# Shaping a nanobody against a UspA domain-containing protein

Target sequence: MPRGKHTAMIDTVVIATDGSESVGRAVDVALDVAARFDAAVHALYVLEASDVESAPDEVRTDMRDALEERGKDAVSAVADRADVSVTTAVRAGRPPAEISQYARDVDADAVATGTRGRHGENRFLIGSVAERVVRTCPVPVLTVRQLADTDAEQTTA

Starting nanobody (VHH): QVQLQESGGGLVQAGGSLRLSCTASGRTFGVLAMGWFRQAPGKDREFVAAIRQFDGSTDNAGSVKGRFTISRDNAKNTVYLQMNSLKPEDTAVYYCAASNDISLDFRPGFKYWGQGTQVTVSS

Modelled complex:
């Protein structure tokens, strides 16, 4: 089978995380993909600038600092789960735009993200950030749905 | 949408000191780091120093370590580069830059640039 030097291999994967439980499966799938291709892994958290900009002036700095610390924790959690070295990054901006731009900046071959954000139930097919990333990201996007707990459904039926 | 204004450049004799200032304006919430780069005639732009806005941690290029100190005033959205023991090889245009990335050594994160200020160190 041809594996020409011009054929895209997966050498670099970006995992976009918000640190929530709703992206946990996306992280696991992406790490497994990266391991199978012996790819470099980047874990990215995007601090939403508009949330802090809309906050009252007297709490804005503290809120930014808290979100940065949350971001560092979120990407560290990805690194802790990996068997490979993970480059962690925290960026400020609009998540869909910054995820796509980071992929360009590190010459990524794929981006992984969950289908839902922090508010999600699994009833939604795709969240607004994931939808925007799929539409605009310059590389293939792996969107991974967080699975519902089927044991709870069995007990209520 | 971030504007950077440098000041403080000029002509100074070797062994002298100079302090550069850079003030950020506009949507500065997204600025996680600020720093300085320089470009001598005929050479590529090179990193000089950077400071993280959150915790004030710094990084300096080896060529200026011990001579240049970067510092900040968050209330004024301003960073400073104190340049001591200046040498003729420090002659360059110095550019202020701002990054939306928390890492000080990630060059592509520096997306906002000032117009530059000339520093000339004479023998």
């Amino acid at each position: 089978m041809p594996r020409g030097k011009h054929t895209a291999m997966i050498d670099t994967v970006v995992i976009a995380t918000d640190g929530s439980e709703s992206v946990g499966r996306a992280v696991d799938v992406a790490l497994d993909v990266a391991a199978r291709f012996d790819a470099a892994v980047h874990a990215l958290y995007v601090l939403e600038a508009s949330d802090v900009e809309s906050a009252p002036d007297e709490v804005r700095t503290d809120m930014r600092d808290a979100l940065e610390e949350r971001g560092k924790d979120a990407v560290s959690a990805v690194a802790d789960r990996a068997d490979v070295s993970v480059t962690t990054a925290v960026r400020a901006g609009r998540p869909p735009a910054e995820i796509s731009q980071y992929a360009r900046d590190v010459d990524a071959d794929a981006v992984a993200t969950g289908t839902r954000g922090r508010h999600g139930e699994n009833r939604f097919l795709i969240g607004s950030v994931a939808e925007r990333v799929v539409r605009t990201c310059p590389v293939p996007v792996l969107t991974v749905r967080q699975l519902a707990d089927t044991d709870a459904e069995q007990t209520t039926a | 949408q971030v504007q950077l204004q440098e000041s403080g450049g000029g002509l100074v004799q070797a062994g002298g000191s100079l302090r550069l200032s850079c003030t950020a304006s506009g949507r500065t919430f997204g600025v996680l780091a600020m720093g300085w780069f320089r470009q001598a005639p005929g050479k590529d732009r090179e990193f000089v120093a950077a400071i993280r806005q959150f915790d004030g941690s710094t990084d300096n290029a080896g060529s200026v370590k011990g001579r240049f100190t970067i510092s900040r005033d968050n209330a004024k959205n301003t960073v400073y580069l104190q340049m001591n023991s200046l040498k003729p090889e420090d002659t360059a245009v110095y550019y202020c830059a701002a990054s939306n990335d928390i890492s000080l050594d990630f060059r592509p994160g520096f997306k906002y640039w000032g117009q530059g200020t000339q520093v000339t160190v004479s023998s």

The site spanned the target's strand residues V90 to A92 and nearby helices rich in charged side chains. The binder's CDR3 loop paired with the strand and reached target D105, while CDR1 lay near E53 and R64, and CDR2 against D65 and E68. Numbering is sequential along each chain, without an antibody scheme.

All structures and binding outcomes were computed, not measured. Each candidate was made from and compared with the best design so far, called the reference.

## Candidate 1: D101I

D101I in CDR3 was predicted to impair binding severely. The aspartate had rested against target R91 and formed a salt bridge with it, which isoleucine cannot do. No reliable pose emerged, and the starting design remained the reference.

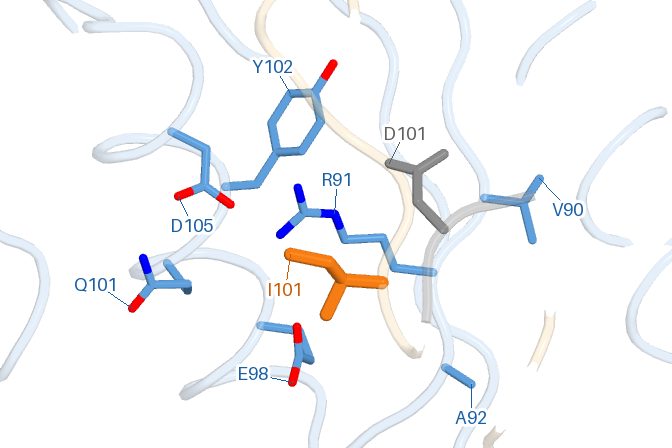
D101I laid onto the earlier pose near target R91, with the old side chain gray, the new one orange and target residues blue. The close-ups each come from a single predicted structure, whose polar contacts are dashed; some don't hold up in repeat predictions, and the text doesn't count them.

## Candidate 2: I102W

The neighboring substitution I102W was predicted to improve binding. Like isoleucine, tryptophan packed against target K72 and V90 and kept the backbone hydrogen bond with V90, while binder L32 gained contact with V90. The larger ring probably covered this patch more fully. This became the reference.

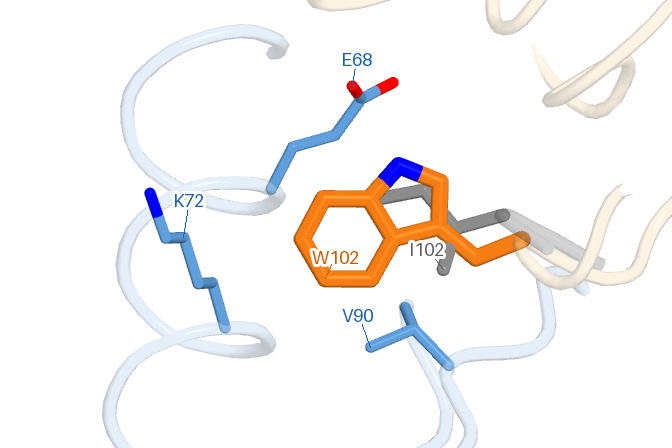
I102W beside target E68, K72 and V90.

## Candidate 3: V31I

In CDR1, V31I was predicted to be harmless, with no clear gain. Both residues hydrogen-bonded to target R64 through their backbone, an interaction that needs no particular side chain. Valine stayed.

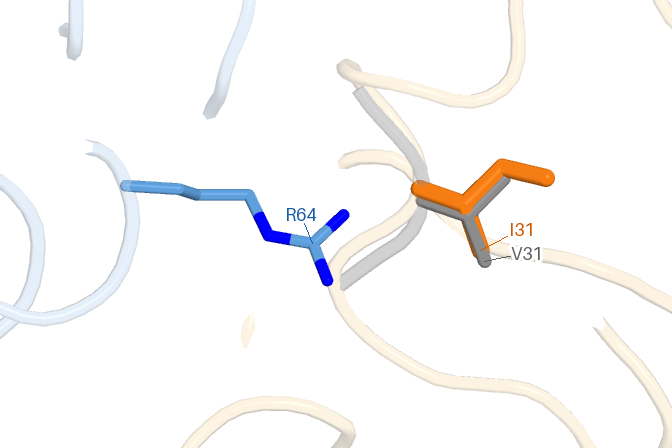
V31I and target R64.

## Candidate 4: F110Y

F110Y in CDR3 was predicted to be very harmful and was dropped. The phenylalanine had made no lasting contact with the target, yet adding a hydroxyl left no credible pose. The contacts did not explain why.

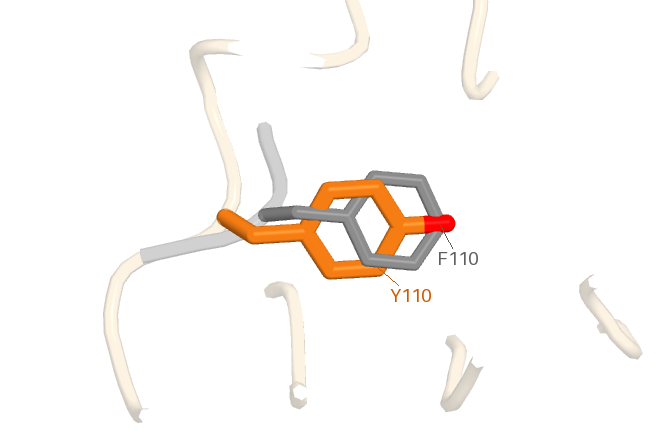
F110Y, with no target residue close enough to draw.

## Candidate 5: P108L

P108L, also in CDR3, was predicted to impair binding greatly. Proline had packed against target D105, whereas the leucine variant could not be placed with confidence. Proline restricts the backbone and may have helped shape the loop, so its loss could matter beyond that contact. It was retained.

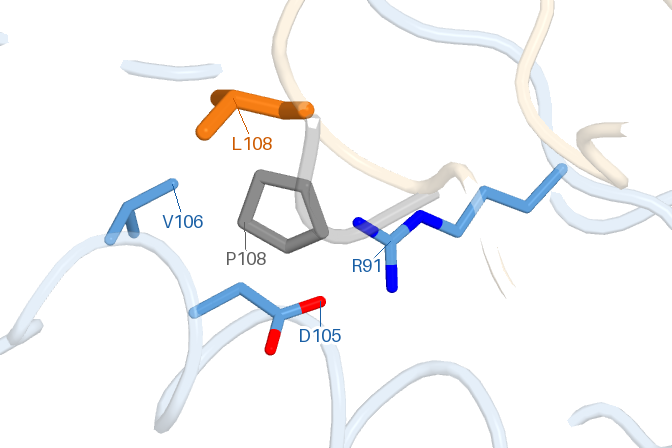
P108L near target R91, D105 and V106.

## Candidate 6: F29S

The CDR1 substitution F29S was predicted to be harmful. Serine kept phenylalanine's contact with target V52 and added packing and a hydrogen bond with E53, but binder F106 and P108 lost contact with target D105. The new bond apparently did not compensate for removing the ring, and the reference stood.

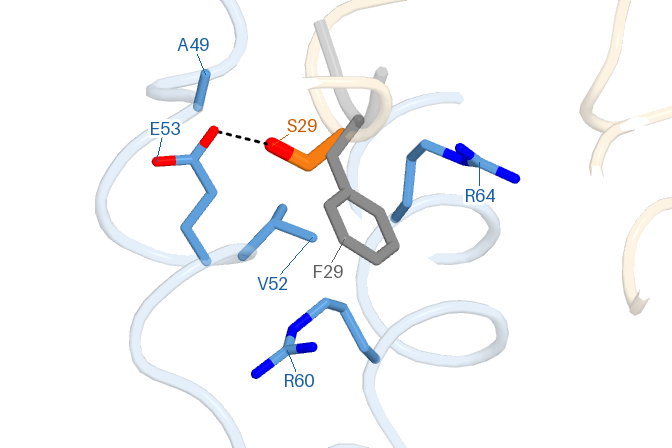
F29S among target A49, V52, E53, R60 and R64.

## Candidate 7: P108I

P108I was predicted to be strongly harmful. Proline's packing on target D105 again gave way to an uncertain pose, suggesting that hydrophobic character alone could not replace it. The substitution was discarded.

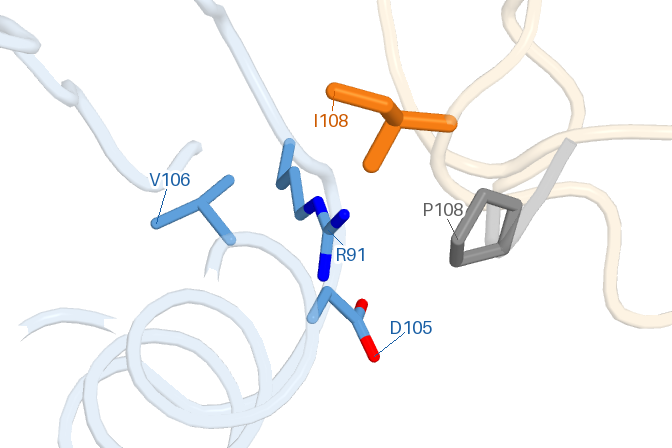
P108I beside target R91, D105 and V106.

## Candidate 8: V31I + Q53W + W102I + P108L

Together, V31I + Q53W + W102I + P108L were predicted to impair binding. Binder residue 31 lost its hydrogen bond to target R64, which CDR2 residue 53 only grazed before and after. I102 kept the contacts with target K72 and V90. The salt bridge from binder R27 to target E53 disappeared, as did binder F106's packing on target D105.

Here L108 did pack against target D105, so leucine was not excluded from that position in every setting. No single substitution could be blamed, and none was kept.

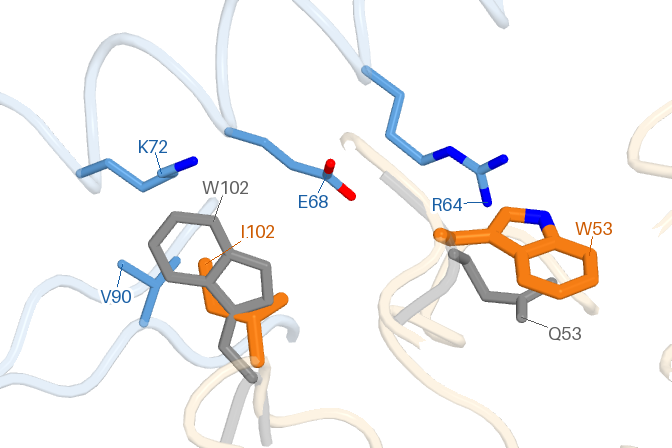
W102I and Q53W with target R64, E68, K72 and V90.

## Candidate 9: F54L + D101P + P108S + G109R

The combination F54L + D101P + P108S + G109R was predicted to be very harmful. It altered the CDR2 ring lying on target D65 and E68, the salt-bridge partner of R91, the proline against D105 and a glycine skirting R91. Without a dependable pose, their effects could not be separated. The reference was unchanged.

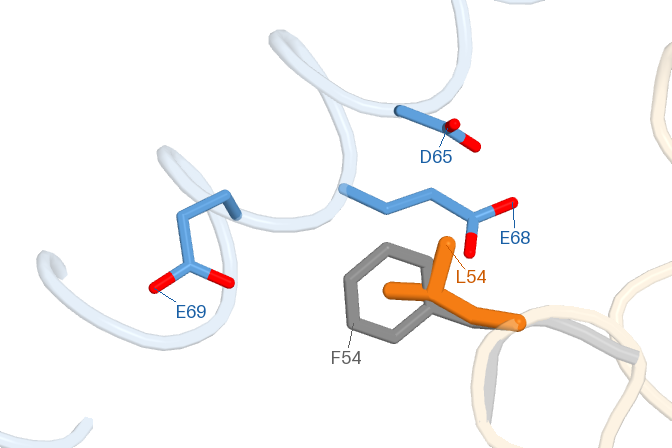
F54L laid onto the earlier pose, near target D65, E68 and E69.

## Candidate 10: P108A

P108A was predicted to impair binding sharply and was set aside. Alanine lost proline's steady contact with target D105, as did binder F106, and binder F54 no longer packed on target D65. Since a small replacement also fared badly, excess bulk was unlikely to be the whole problem at this position.

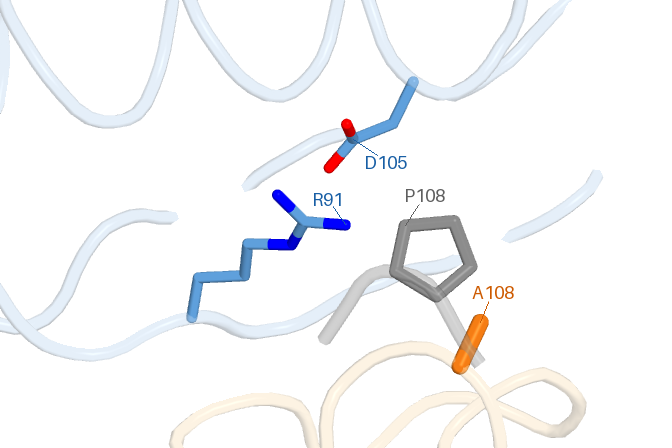
P108A with target R91 and D105.

## Candidate 11: G30L + V31I + D105N + F110Y

G30L + V31I + D105N + F110Y was predicted to improve binding greatly. In CDR1, leucine packed against target A92, which glycine had hardly reached, and I31 kept the backbone hydrogen bond to R64. Binder positions 105 and 110 had no stable target contact before or after.

The added nonpolar packing was a plausible contributor, but G30L was never tested alone. F110Y, very harmful by itself in the predictions, was accommodated in this company. All four substitutions entered the reference.

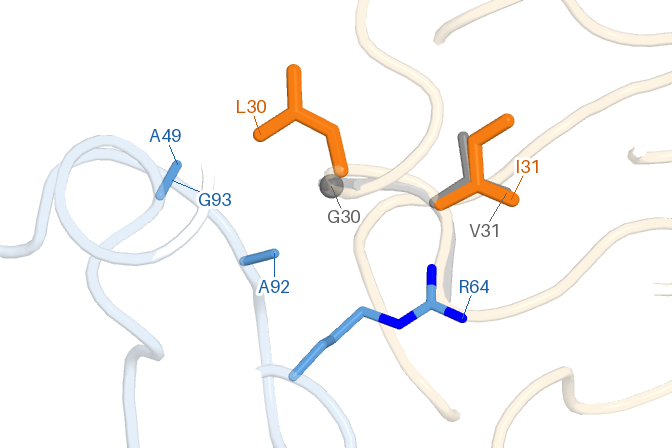
G30L and V31I near target A49, R64, A92 and G93.

## Candidate 12: F54Q

In CDR2, F54Q was predicted to be helpful. Phenylalanine had lain against acidic target residues D65, E68 and E69. Glutamine still packed on D65 and E68 and added hydrogen bonds to E69 and the backbone of D65. An amide probably suited this polar surface better, even though binder F106 lost contact with target D105. This became the reference.

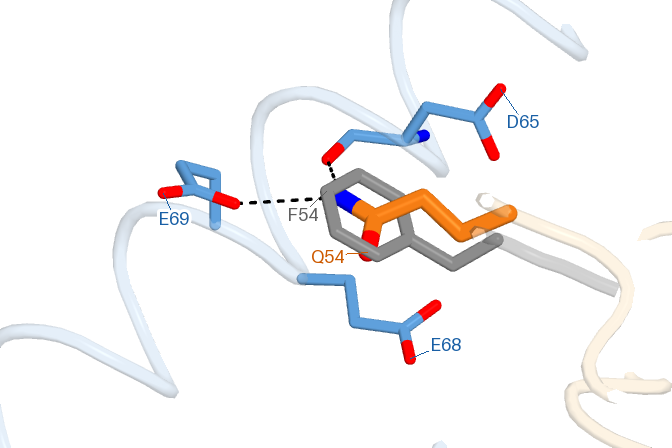
F54Q beside target D65, E68 and E69.

## Candidate 13: P108M

P108M was predicted to be highly harmful. Methionine did not maintain proline's contact with target D105, and binder W102 lost its packing on target A89. Binder K111 no longer sat near the like-charged target R91, but any relief was evidently insufficient. Proline stayed.

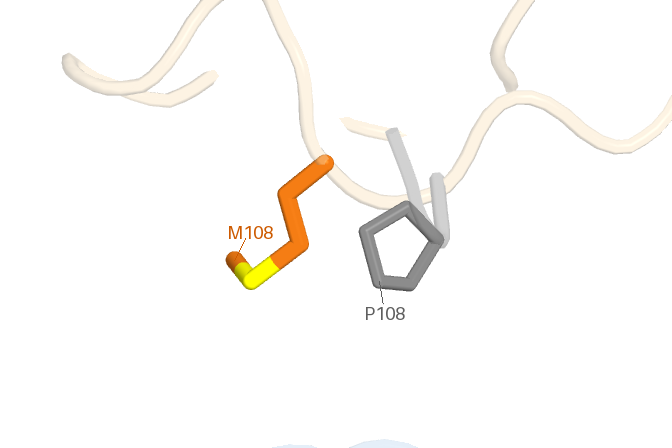
P108M with the old binder laid onto the new pose and no target residue close enough to draw.

## Candidate 14: D101G

D101G was predicted to impair binding. Glycine only brushed target V90 and R91, giving up aspartate's packing and salt bridge with R91, although binder F106 regained contact with target D105. Together with D101I, this suggested that the negative charge mattered. Aspartate was kept.

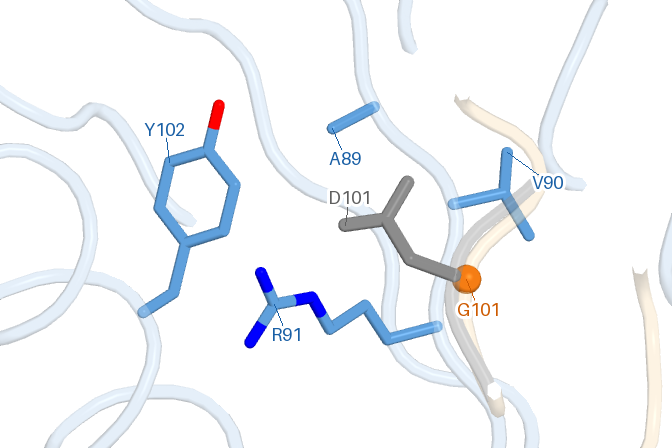
D101G near target A89, V90, R91 and Y102.

## Candidate 15: W102Y

W102Y was predicted to leave binding about the same. Tyrosine kept the packing on target K72, T88, A89 and V90 and the backbone pairing with V90, and it still hydrogen-bonded to T88. It lost tryptophan's contacts with E68 and V75.

Elsewhere, binder Q54 gained a hydrogen bond to target K72 and binder F106 packed on target Y102, while binder L32 left target E68 and binder R52 approached the like-charged K72. These changes may have balanced out. Tryptophan remained.

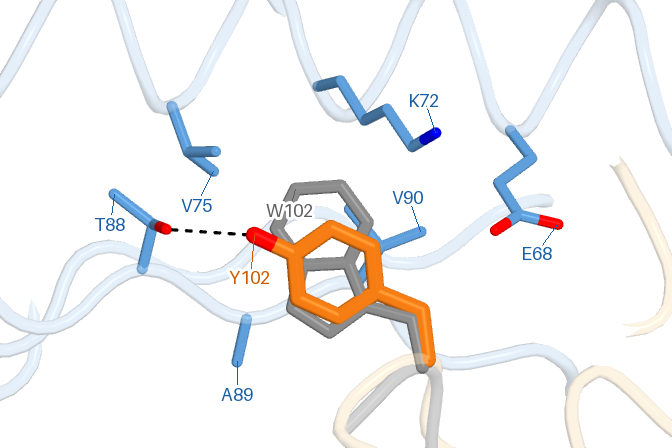
W102Y among target E68, K72, V75, T88, A89 and V90.

## Candidate 16: A33T + Q54F + P108L + K111I

A33T + Q54F + P108L + K111I was predicted to impair binding severely. A33 in CDR1 had made no steady target contact, but the other substitutions removed the glutamine bonded to target D65 and E69, the proline against D105, and a lysine that lay near R91 and formed a salt bridge with E98. The pose was unreliable, individual effects were unresolved, and the set was rejected.

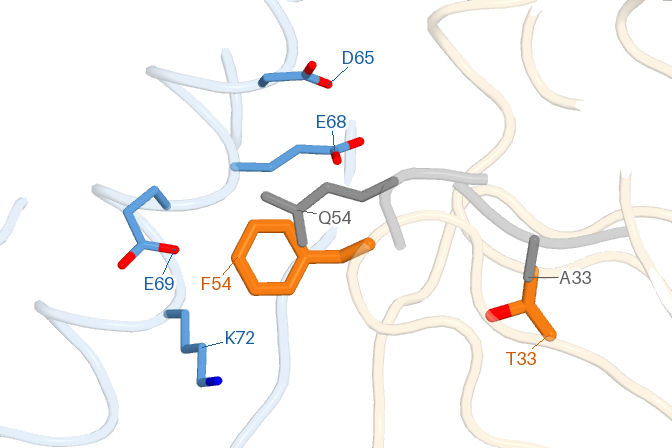
Q54F and A33T with target D65, E68, E69 and K72.

## The resulting design

Candidate 12 was the best overall, carrying G30L + V31I + F54Q + I102W + D105N + F110Y. It had a confidently modelled interface and was predicted to bind far better than the starting nanobody.

Final sequence: QVQLQESGGGLVQAGGSLRLSCTASGRTFLILAMGWFRQAPGKDREFVAAIRQQDGSTDNAGSVKGRFTISRDNAKNTVYLQMNSLKPEDTAVYYCAASNDWSLNFRPGYKYWGQGTQVTVSS

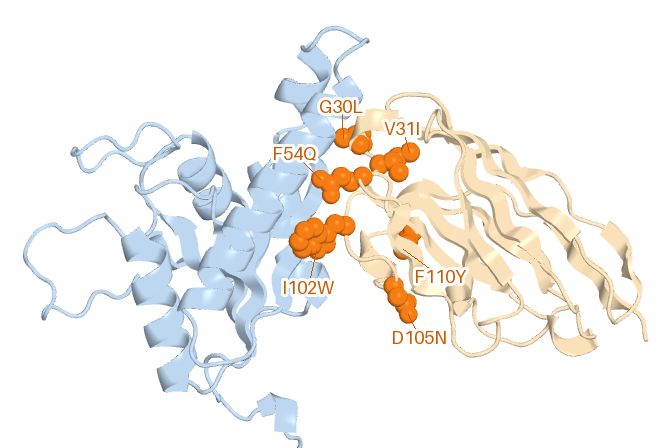
The final complex, with the target pale blue, the binder pale orange and side chains that differ from the start as orange spheres.

## What this target wants from a binder

The predictions favored a CDR3 paired with the target strand, with binder N100 bonded to A92 and residue 102 to V90. Position 102 preferred a large aromatic, tryptophan or tyrosine, against target K72 and V90. Position 101 favored aspartate opposite target R91, and position 108 favored proline beside target D105.

In CDR2, glutamine at 54 suited the acidic helix better than phenylalanine. In CDR1, phenylalanine at 29 was preferred to serine, and position 31 accepted valine or isoleucine. Leucine at 30 packed on target A92, though its benefit was seen only as part of a combination.

The predictions argued against removing the charge at 101, replacing proline 108, shrinking residue 29 to serine, or introducing F110Y on its own.